# Mutating a nanobody against a DUF2384 protein

The target is a DUF2384 domain-containing protein from Spirosomataceae: MTTQIIDVLGGQKAFKQPVDSFLSFIEITEKGFPIAVAQRVQKQLELSNKLFSQIMNLSESTFQRRIKNQSTLSAGESEKVVDLSRIIAKGLDVFENESDFRTWLNSPVLALGNKKPIDLLSYSIGREEIMNVLFRIEHGIFS

The starting nanobody, numbered sequentially like the target, is: QVQLQESGGGLVQPGGSLRLSCAASGTISRIFIMGWYRQAPGKERELVASIKRSGKAKYAESVEGRFTISRDNVKNTLYLQMNSLKPEDTAMYYCRDIATQSWGQGTQVTVSS

Backbone model:
Amino acid sequence: MTTQIIDVLGGQKAFKQPVDSFLSFIEITEKGFPIAVAQRVQKQLELSNKLFSQIMNLSESTFQRRIKNQSTLSAGESEKVVDLSRIIAKGLDVFENESDFRTWLNSPVLALGNKKPIDLLSYSIGREEIMNVLFRIEHGIFS
Amino acid sequence: QVQLQESGGGLVQPGGSLRLSCAASGTISRIFIMGWYRQAPGKERELVASIKRSGKAKYAESVEGRFTISRDNVKNTLYLQMNSLKPEDTAMYYCRDIATQSWGQGTQVTVSS
Repeated sequence: MTTQIIDVLGGQKAFKQPVDSFLSFIEITEKGFPIAVAQRVQKQLELSNKLFSQIMNLSESTFQRRIKNQSTLSAGESEKVVDLSRIIAKGLDVFENESDFRTWLNSPVLALGNKKPIDLLSYSIGREEIMNVLFRIEHGIFS
Repeated sequence: QVQLQESGGGLVQPGGSLRLSCAASGTISRIFIMGWYRQAPGKERELVASIKRSGKAKYAESVEGRFTISRDNVKNTLYLQMNSLKPEDTAMYYCRDIATQSWGQGTQVTVSS
């Protein structure tokens, strides 16, 4: 899981220090990720600036300013990026390809109250429930 | 949004065959992963077979070699061809859209002499 999360975030080259253990990953998360890491996750999920800013709990103008200044994310913002990268990693495991996973993110899911997963990403409990659904899908395929 | 309707169940003698169908309707853009489940009286619902959009399928050990899952992505229809039926295959059979966690209403299969 940690290796898959790091790959989603851009691999080792996305970080200025080695990330080769869960402790080094926690350390980098506490220091804050570079904004480029967040932008990579945003692009992989094909999220608008508006929706990604909402997930990060930022105004759209604040998000754009962080990009311009190449700011480092807060620890809390970095943890949200980790949550998104976990969802991507599991989604790529469960679905045949990235296109199918992204289409699923934009499709109503009965287990999520007929909401689209993409519309639940702004909420901590929503991200948790998306992961639970992905695990249930995985179980239904492999059990 | 997605509505699933099974058909093709019935009474059949041991060694016989049945073909189940599951029609998907409602607002559908893509159906990613589908499966057939079954529930015998007094037992928990169990996976029989699953199939991905590509056609890649997996089967429960108890039915492998006898059952074939397939899908028509144009018609959004899932099939289960059941051959060499045994009394222990008697169950209510349910279609499921696994990616959305949606269930059909079920169709009864009874294998009895």

All structures and binding effects here are computed predictions, not measurements.

## Thr100→Ala

Binder Thr100, in CDR3, rests against target Val109 and shares a backbone hydrogen bond with target Ala111. How does the alanine mutant stack up against the starting design on binding?

It is predicted to fall behind. The backbone bond survives, but the Val109 contact goes, as does binder Lys52's contact with target Glu96. Alanine is probably too short to engage this target loop, and threonine stays.

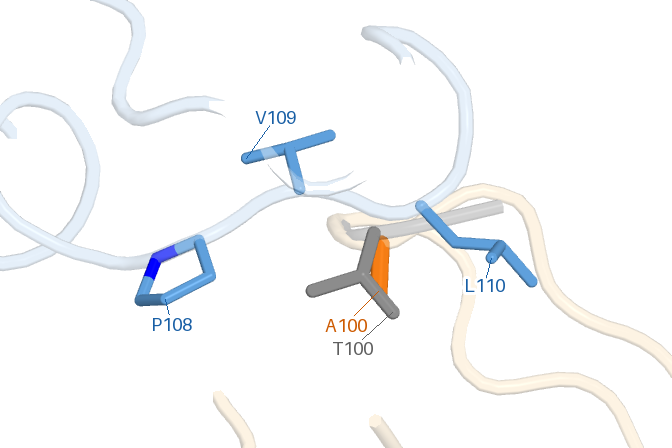
Thr100→Ala beside target Pro108, Val109 and Leu110, with the old side chain gray, the new one orange and target residues blue. These views use one predicted model apiece and draw its polar contacts as dashes; the text goes by what most predictions agree on, which may be fewer bonds.

## Ile33→Val

In CDR1, binder Ile33 touches target Ile141. Following a trim to valine, how does binding compare with the current lead?

The model predicts worse binding. Valine still reaches Ile141, and binder Lys52 and Ile98 even add contacts, so the contacts don't explain the drop.

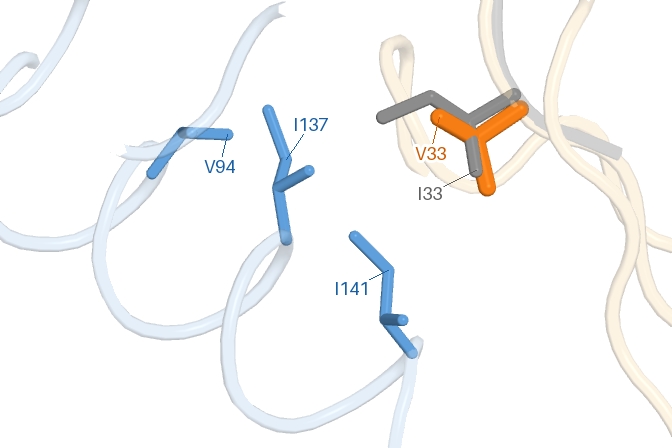
Ile33→Val near target Val94, Ile137 and Ile141.

## Ala99→Met

Binder Ala99, in CDR3, lies against target Phe95, and its backbone hydrogen-bonds to target Trp104. Could methionine weaken the interaction?

Unlikely: predicted binding stays similar. Methionine leans on Trp104 and the nanobody shifts, gaining contacts with target Asp93, Gly140 and Phe142 while losing others, including binder Arg30's salt bridge to target Asp100. The changes seem to cancel, and alanine is kept.

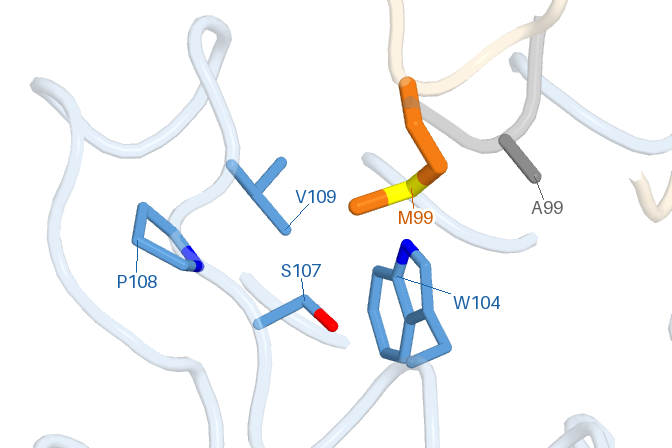
Ala99→Met near target Trp104, Ser107 and Val109, with the old binder laid onto the new pose.

## Ile33→Trp

This mutation replaces binder Ile33, next to target Ile141, with the largest side chain. Where does the mutant stand against the current lead?

Behind it in predicted binding. The model cannot place it reliably, so its contacts are unknown. With valine also worse, the site may suit something of isoleucine's size and shape.

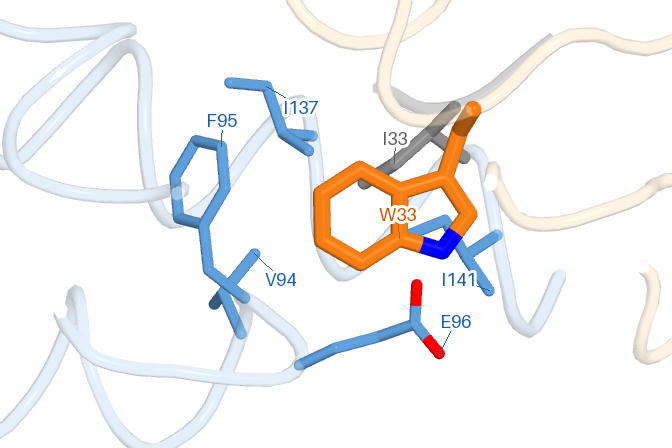
Ile33→Trp near target Val94, Phe95 and Ile141.

## Phe32→Lys and Ala99→Met

Binder Phe32, in CDR1, nestles among target Phe95, Asp100, Thr103 and Trp104, while binder Ala99 meets the same two aromatics. With lysine at 32 and methionine at 99, how does binding compare?

It is predicted to be far worse, with no dependable pose. Methionine alone changes little, which casts suspicion on lysine, since burying a charge against aromatic rings can be costly. An effect of the combination remains possible.

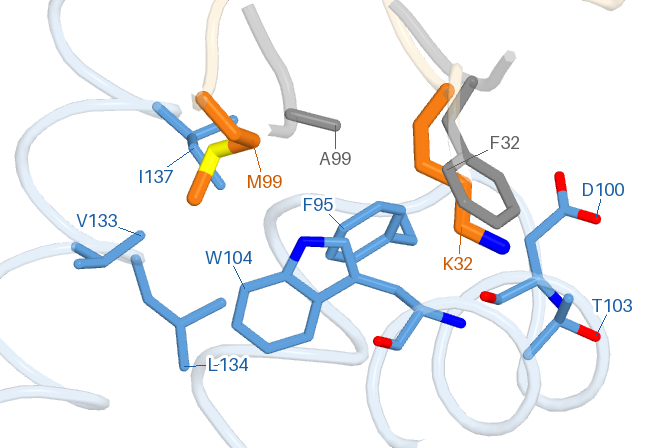
Phe32→Lys and Ala99→Met laid onto the earlier design's pose, near target Phe95, Asp100, Trp104 and Ile137.

## Ile33→Asn and Ser54→Ile

Binder Ile33 contacts target Ile141, and binder Ser54, in CDR2, hydrogen-bonds to target Glu96. Could asparagine at 33 and isoleucine at 54 weaken the interaction?

Yes, the predicted loss is large, and the model settles on no clear arrangement. One mutation puts a polar group on a hydrophobic surface and the other removes a hydrogen-bonding hydroxyl. Either or both could be responsible.

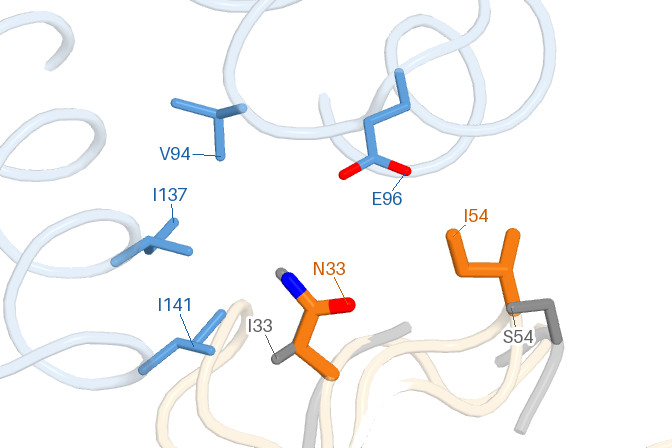
Ile33→Asn and Ser54→Ile near target Val94, Glu96, Ile137 and Ile141.

## Thr100→Arg

The current lead is still the starting design, whose Thr100 touches target Val109 and bonds to the backbone of target Ala111. How does an arginine mutant stack up?

It comes out ahead in predicted binding and becomes the current lead. Arginine hydrogen-bonds to target Ser107, and its backbone pairs with that of target Leu110. Binder Gln1 and Arg30 gain hydrogen bonds to target Asn114 and Ser99 respectively, and binder Ser102 meets Leu110. A long side chain with a polar tip may seat CDR3 better along this loop.

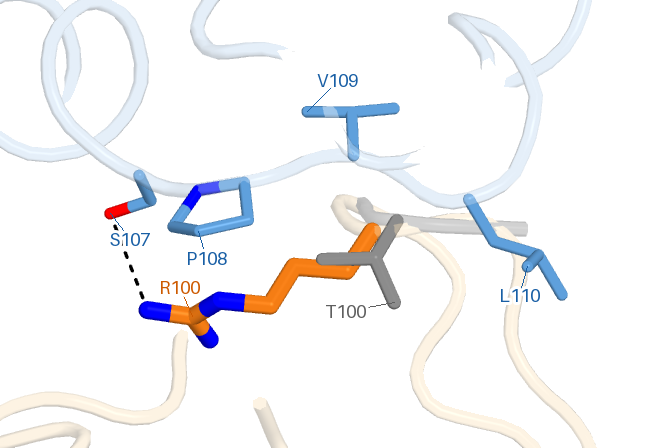
Thr100→Arg beside target Ser107, Pro108, Val109 and Leu110.

## Ile98→Phe

Binder Ile98, in CDR3, sits against target Ile137 and Gly140. Following a switch to phenylalanine, how does the nanobody compare with the current lead?

It is expected to bind worse. The ring touches target Gly140 and Ile141 but leaves Ile137, while binder Arg100 loses target Ser107 and binder Ser102 loses target Leu110. The extra bulk probably nudges the rest of CDR3 out of position.

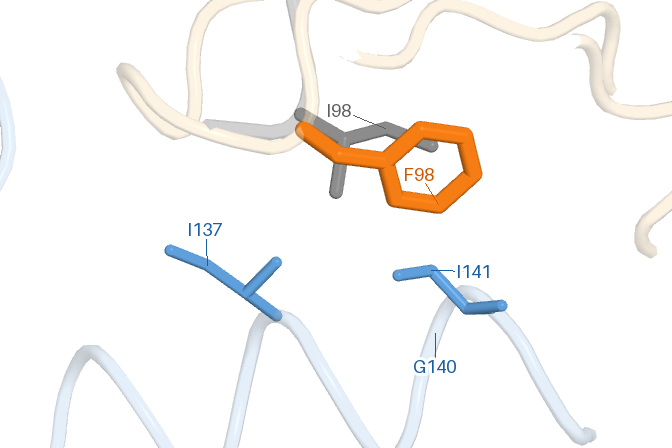
Ile98→Phe near target Ile137, Gly140 and Ile141.

## Arg100→Gly

Binder Arg100 holds target Ser107 with its side chain and target Leu110 with its backbone. Could glycine weaken the interaction?

Yes, and by a wide predicted margin. Glycine only grazes Leu110, and the losses spread to binder Arg30's bonds with target Ser99 and Asp100 and binder Arg53's with target Glu96. Removing the side chain while freeing the backbone may unsettle the whole interface.

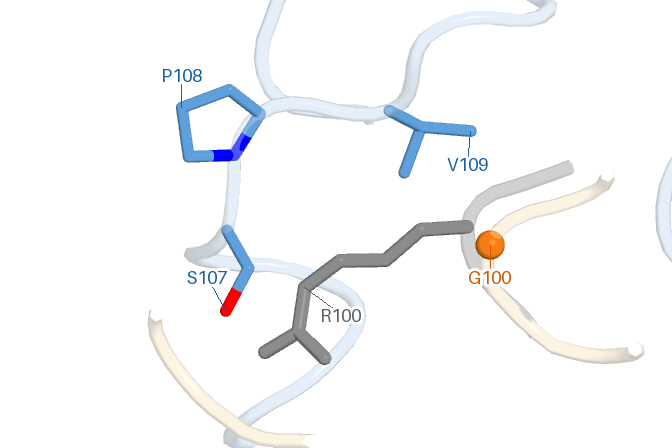
Arg100→Gly beside target Ser107, Pro108 and Val109.

## Ser102→Thr

Binder Ser102, in CDR3, touches target Leu110. How does a threonine mutant measure up to the current lead?

Roughly level in predicted binding. Threonine keeps the same contact, and its extra methyl group apparently adds little. Serine stays.

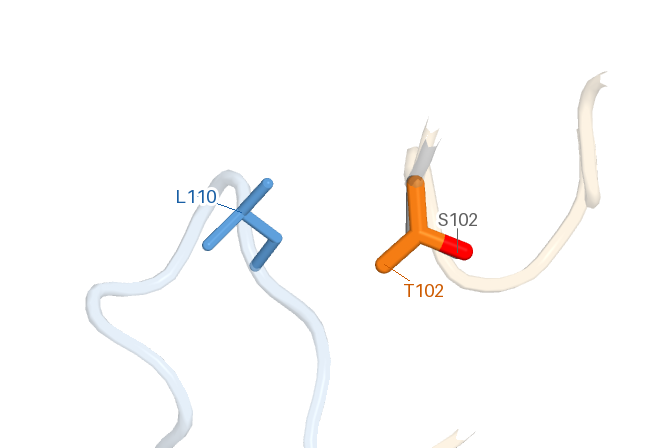
Ser102→Thr beside target Leu110.

## Tyr59→Arg

Binder Tyr59, in CDR2, has no consistent contact with the target. Once it becomes arginine, how does binding compare?

The prediction is about the same. Arginine finds no lasting partner either, which likely explains why a new charge matters so little. Tyrosine is retained.

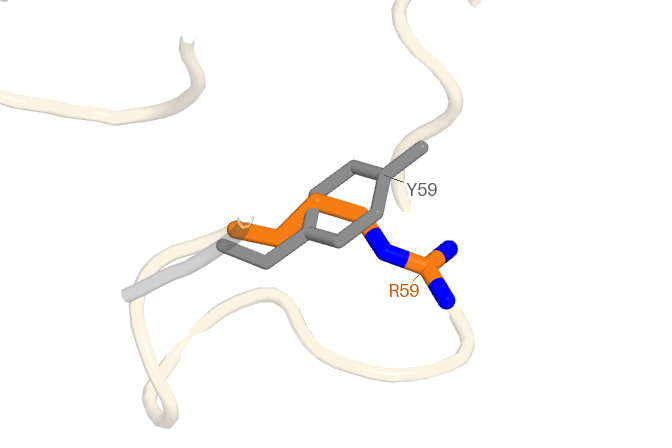
Tyr59→Arg, with no target residue close enough to draw.

## Arg100→Met

Methionine is long and flexible like binder Arg100, which bonds to target Ser107 and Leu110, but it is nonpolar. Could this swap weaken the interaction?

Yes, the model expects it to. Methionine settles against target Trp104 and Val109 without either hydrogen bond, and the contacts that binder Gln1, Arg30 and Ser102 gained with arginine disappear. Length alone seems unable to replace arginine's polar tip.

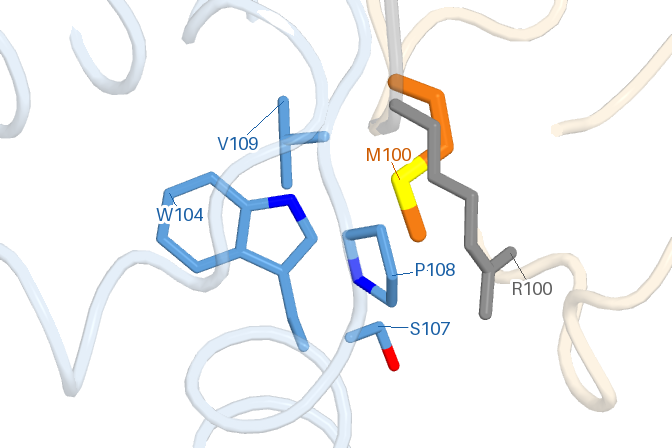
Arg100→Met near target Trp104, Ser107, Pro108 and Val109.

## Arg30→Tyr and Ile33→Asn

In CDR1, binder Arg30 forms a salt bridge with target Asp100 and hydrogen-bonds to target Ser99 and Thr103, while binder Ile33 touches target Ile141. How does a mutant with tyrosine at 30 and asparagine at 33 stack up?

Far behind in predicted binding, with no trustworthy pose. Tyrosine cannot make the salt bridge, and asparagine is a poor match for Ile141. Both mutants containing Asn33 fare badly, but it is never tested alone, so the blame can't be assigned.

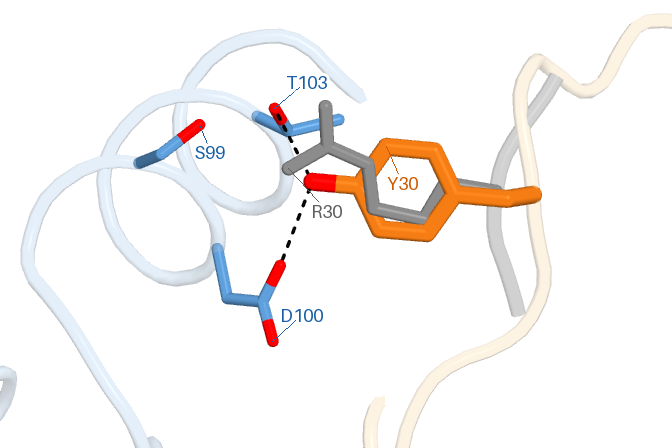
Arg30→Tyr near target Ser99, Asp100 and Thr103.

## Gln101→Gly

Binder Gln101, in CDR3, rests on target Ala111. Following its mutation to glycine, how does the nanobody compare with the current lead?

It is predicted to bind better, and Gly101 joins Arg100 in the current lead. Glycine merely brushes target Leu110, but the nanobody repositions, bringing its Tyr37, Arg45 and Arg96 against target Phe142. Some contacts go, including binder Ile33's with target Ile141. The gain is probably indirect, with a smaller, more flexible residue allowing a better overall fit.

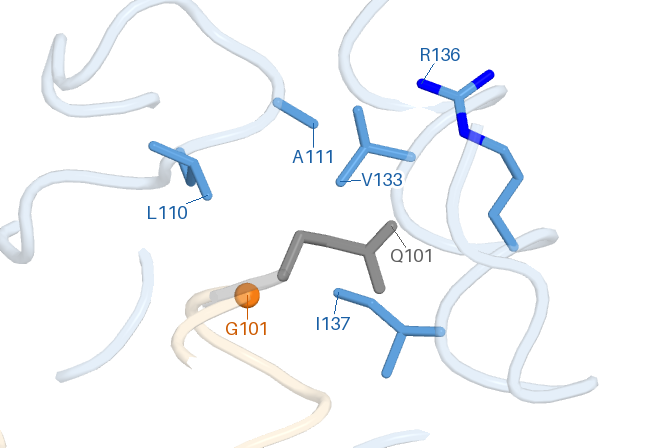
Gln101→Gly near target Leu110, Ala111, Arg136 and Ile137.

## Ile31→Leu and Phe32→Leu

In CDR1, binder Ile31 has no regular target partner, whereas binder Phe32 lies among target Phe95, Asp100, Thr103 and Trp104. Could leucine at both positions weaken the interaction?

Unlikely: the pair is predicted to strengthen it, and both are carried forward. Leu31 still lacks a partner, and Leu32 keeps phenylalanine's neighbors. Binder Leu47 gains target Ile141 and Phe142, and binder Ser50 gains Ile141, while binder Tyr37 and Arg45 let go of Phe142. A smaller hydrophobic residue at 32 may let the nanobody settle differently, though neither mutation is tested alone.

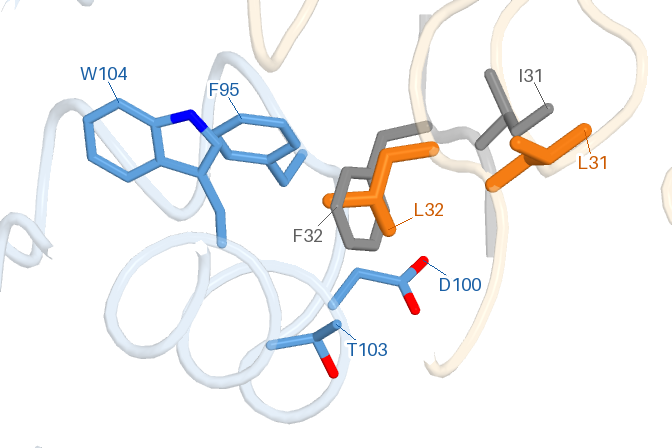
Ile31→Leu and Phe32→Leu with target Phe95, Asp100, Thr103 and Trp104.

## Leu32→Asn

Binder Leu32 contacts target Phe95, Asp100, Thr103 and Trp104. How does asparagine, similar in size but polar, stack up against it?

Predicted binding falls behind, so leucine stays. Asparagine keeps Phe95 and hydrogen-bonds to Asp100, but gives up Thr103 and Trp104. Binder Tyr37 and Arg45 return to target Phe142 as binder Leu47 leaves it. The new hydrogen bond apparently cannot repay the lost hydrophobic packing.

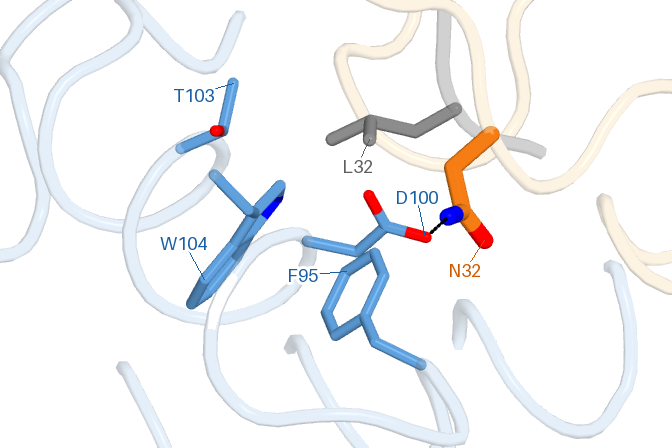
Leu32→Asn among target Phe95, Asp100, Thr103 and Trp104.

## The final design and what this target wants

The best design combines Ile31→Leu, Phe32→Leu, Thr100→Arg and Gln101→Gly. It is predicted to bind far better than the start, with a confidently modelled interface.

Its sequence is: QVQLQESGGGLVQPGGSLRLSCAASGTISRLLIMGWYRQAPGKERELVASIKRSGKAKYAESVEGRFTISRDNVKNTLYLQMNSLKPEDTAMYYCRDIARGSWGQGTQVTVSS

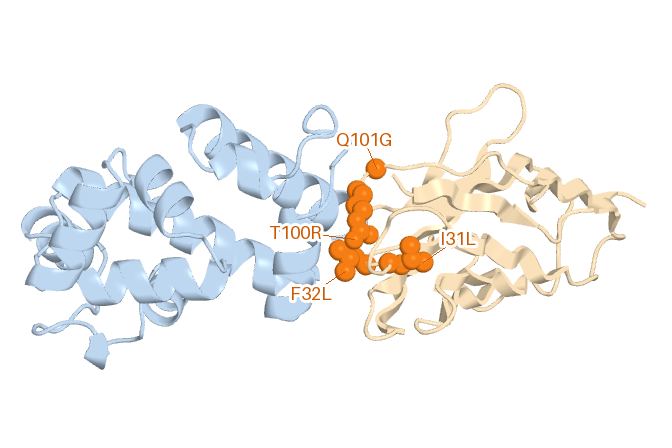
The final complex, with the target pale blue, the binder pale orange and side chains that differ from the start as orange spheres.

The predictions favor medium-sized hydrophobic side chains at the center of the interface. Binder Leu32 fits the patch around target Phe95 and Trp104, with binder Ala99 alongside. Binder Ile33 covers target Val94, Phe95 and Ile141 in the final model, and isoleucine beats the alternatives tried both there and at 98. Binder Leu47, Ser50, Lys58 and Ala60 surround target Ile141 and Phe142, though no mutant tests them.

Around that center, the models favor polar partners. Binder Arg100 has the strongest support, bonding to target Ser107 and the backbone of Leu110, and glycine is preferred over glutamine next door at 101. Binder Arg30 and Arg53 pair with target Asp100, and binder Ser54 with target Glu96, although their individual contributions are not isolated.

The predictions argue against polar residues at binder position 32 and probably 33, bulky rings at 33 or 98, and small or nonpolar residues at 100.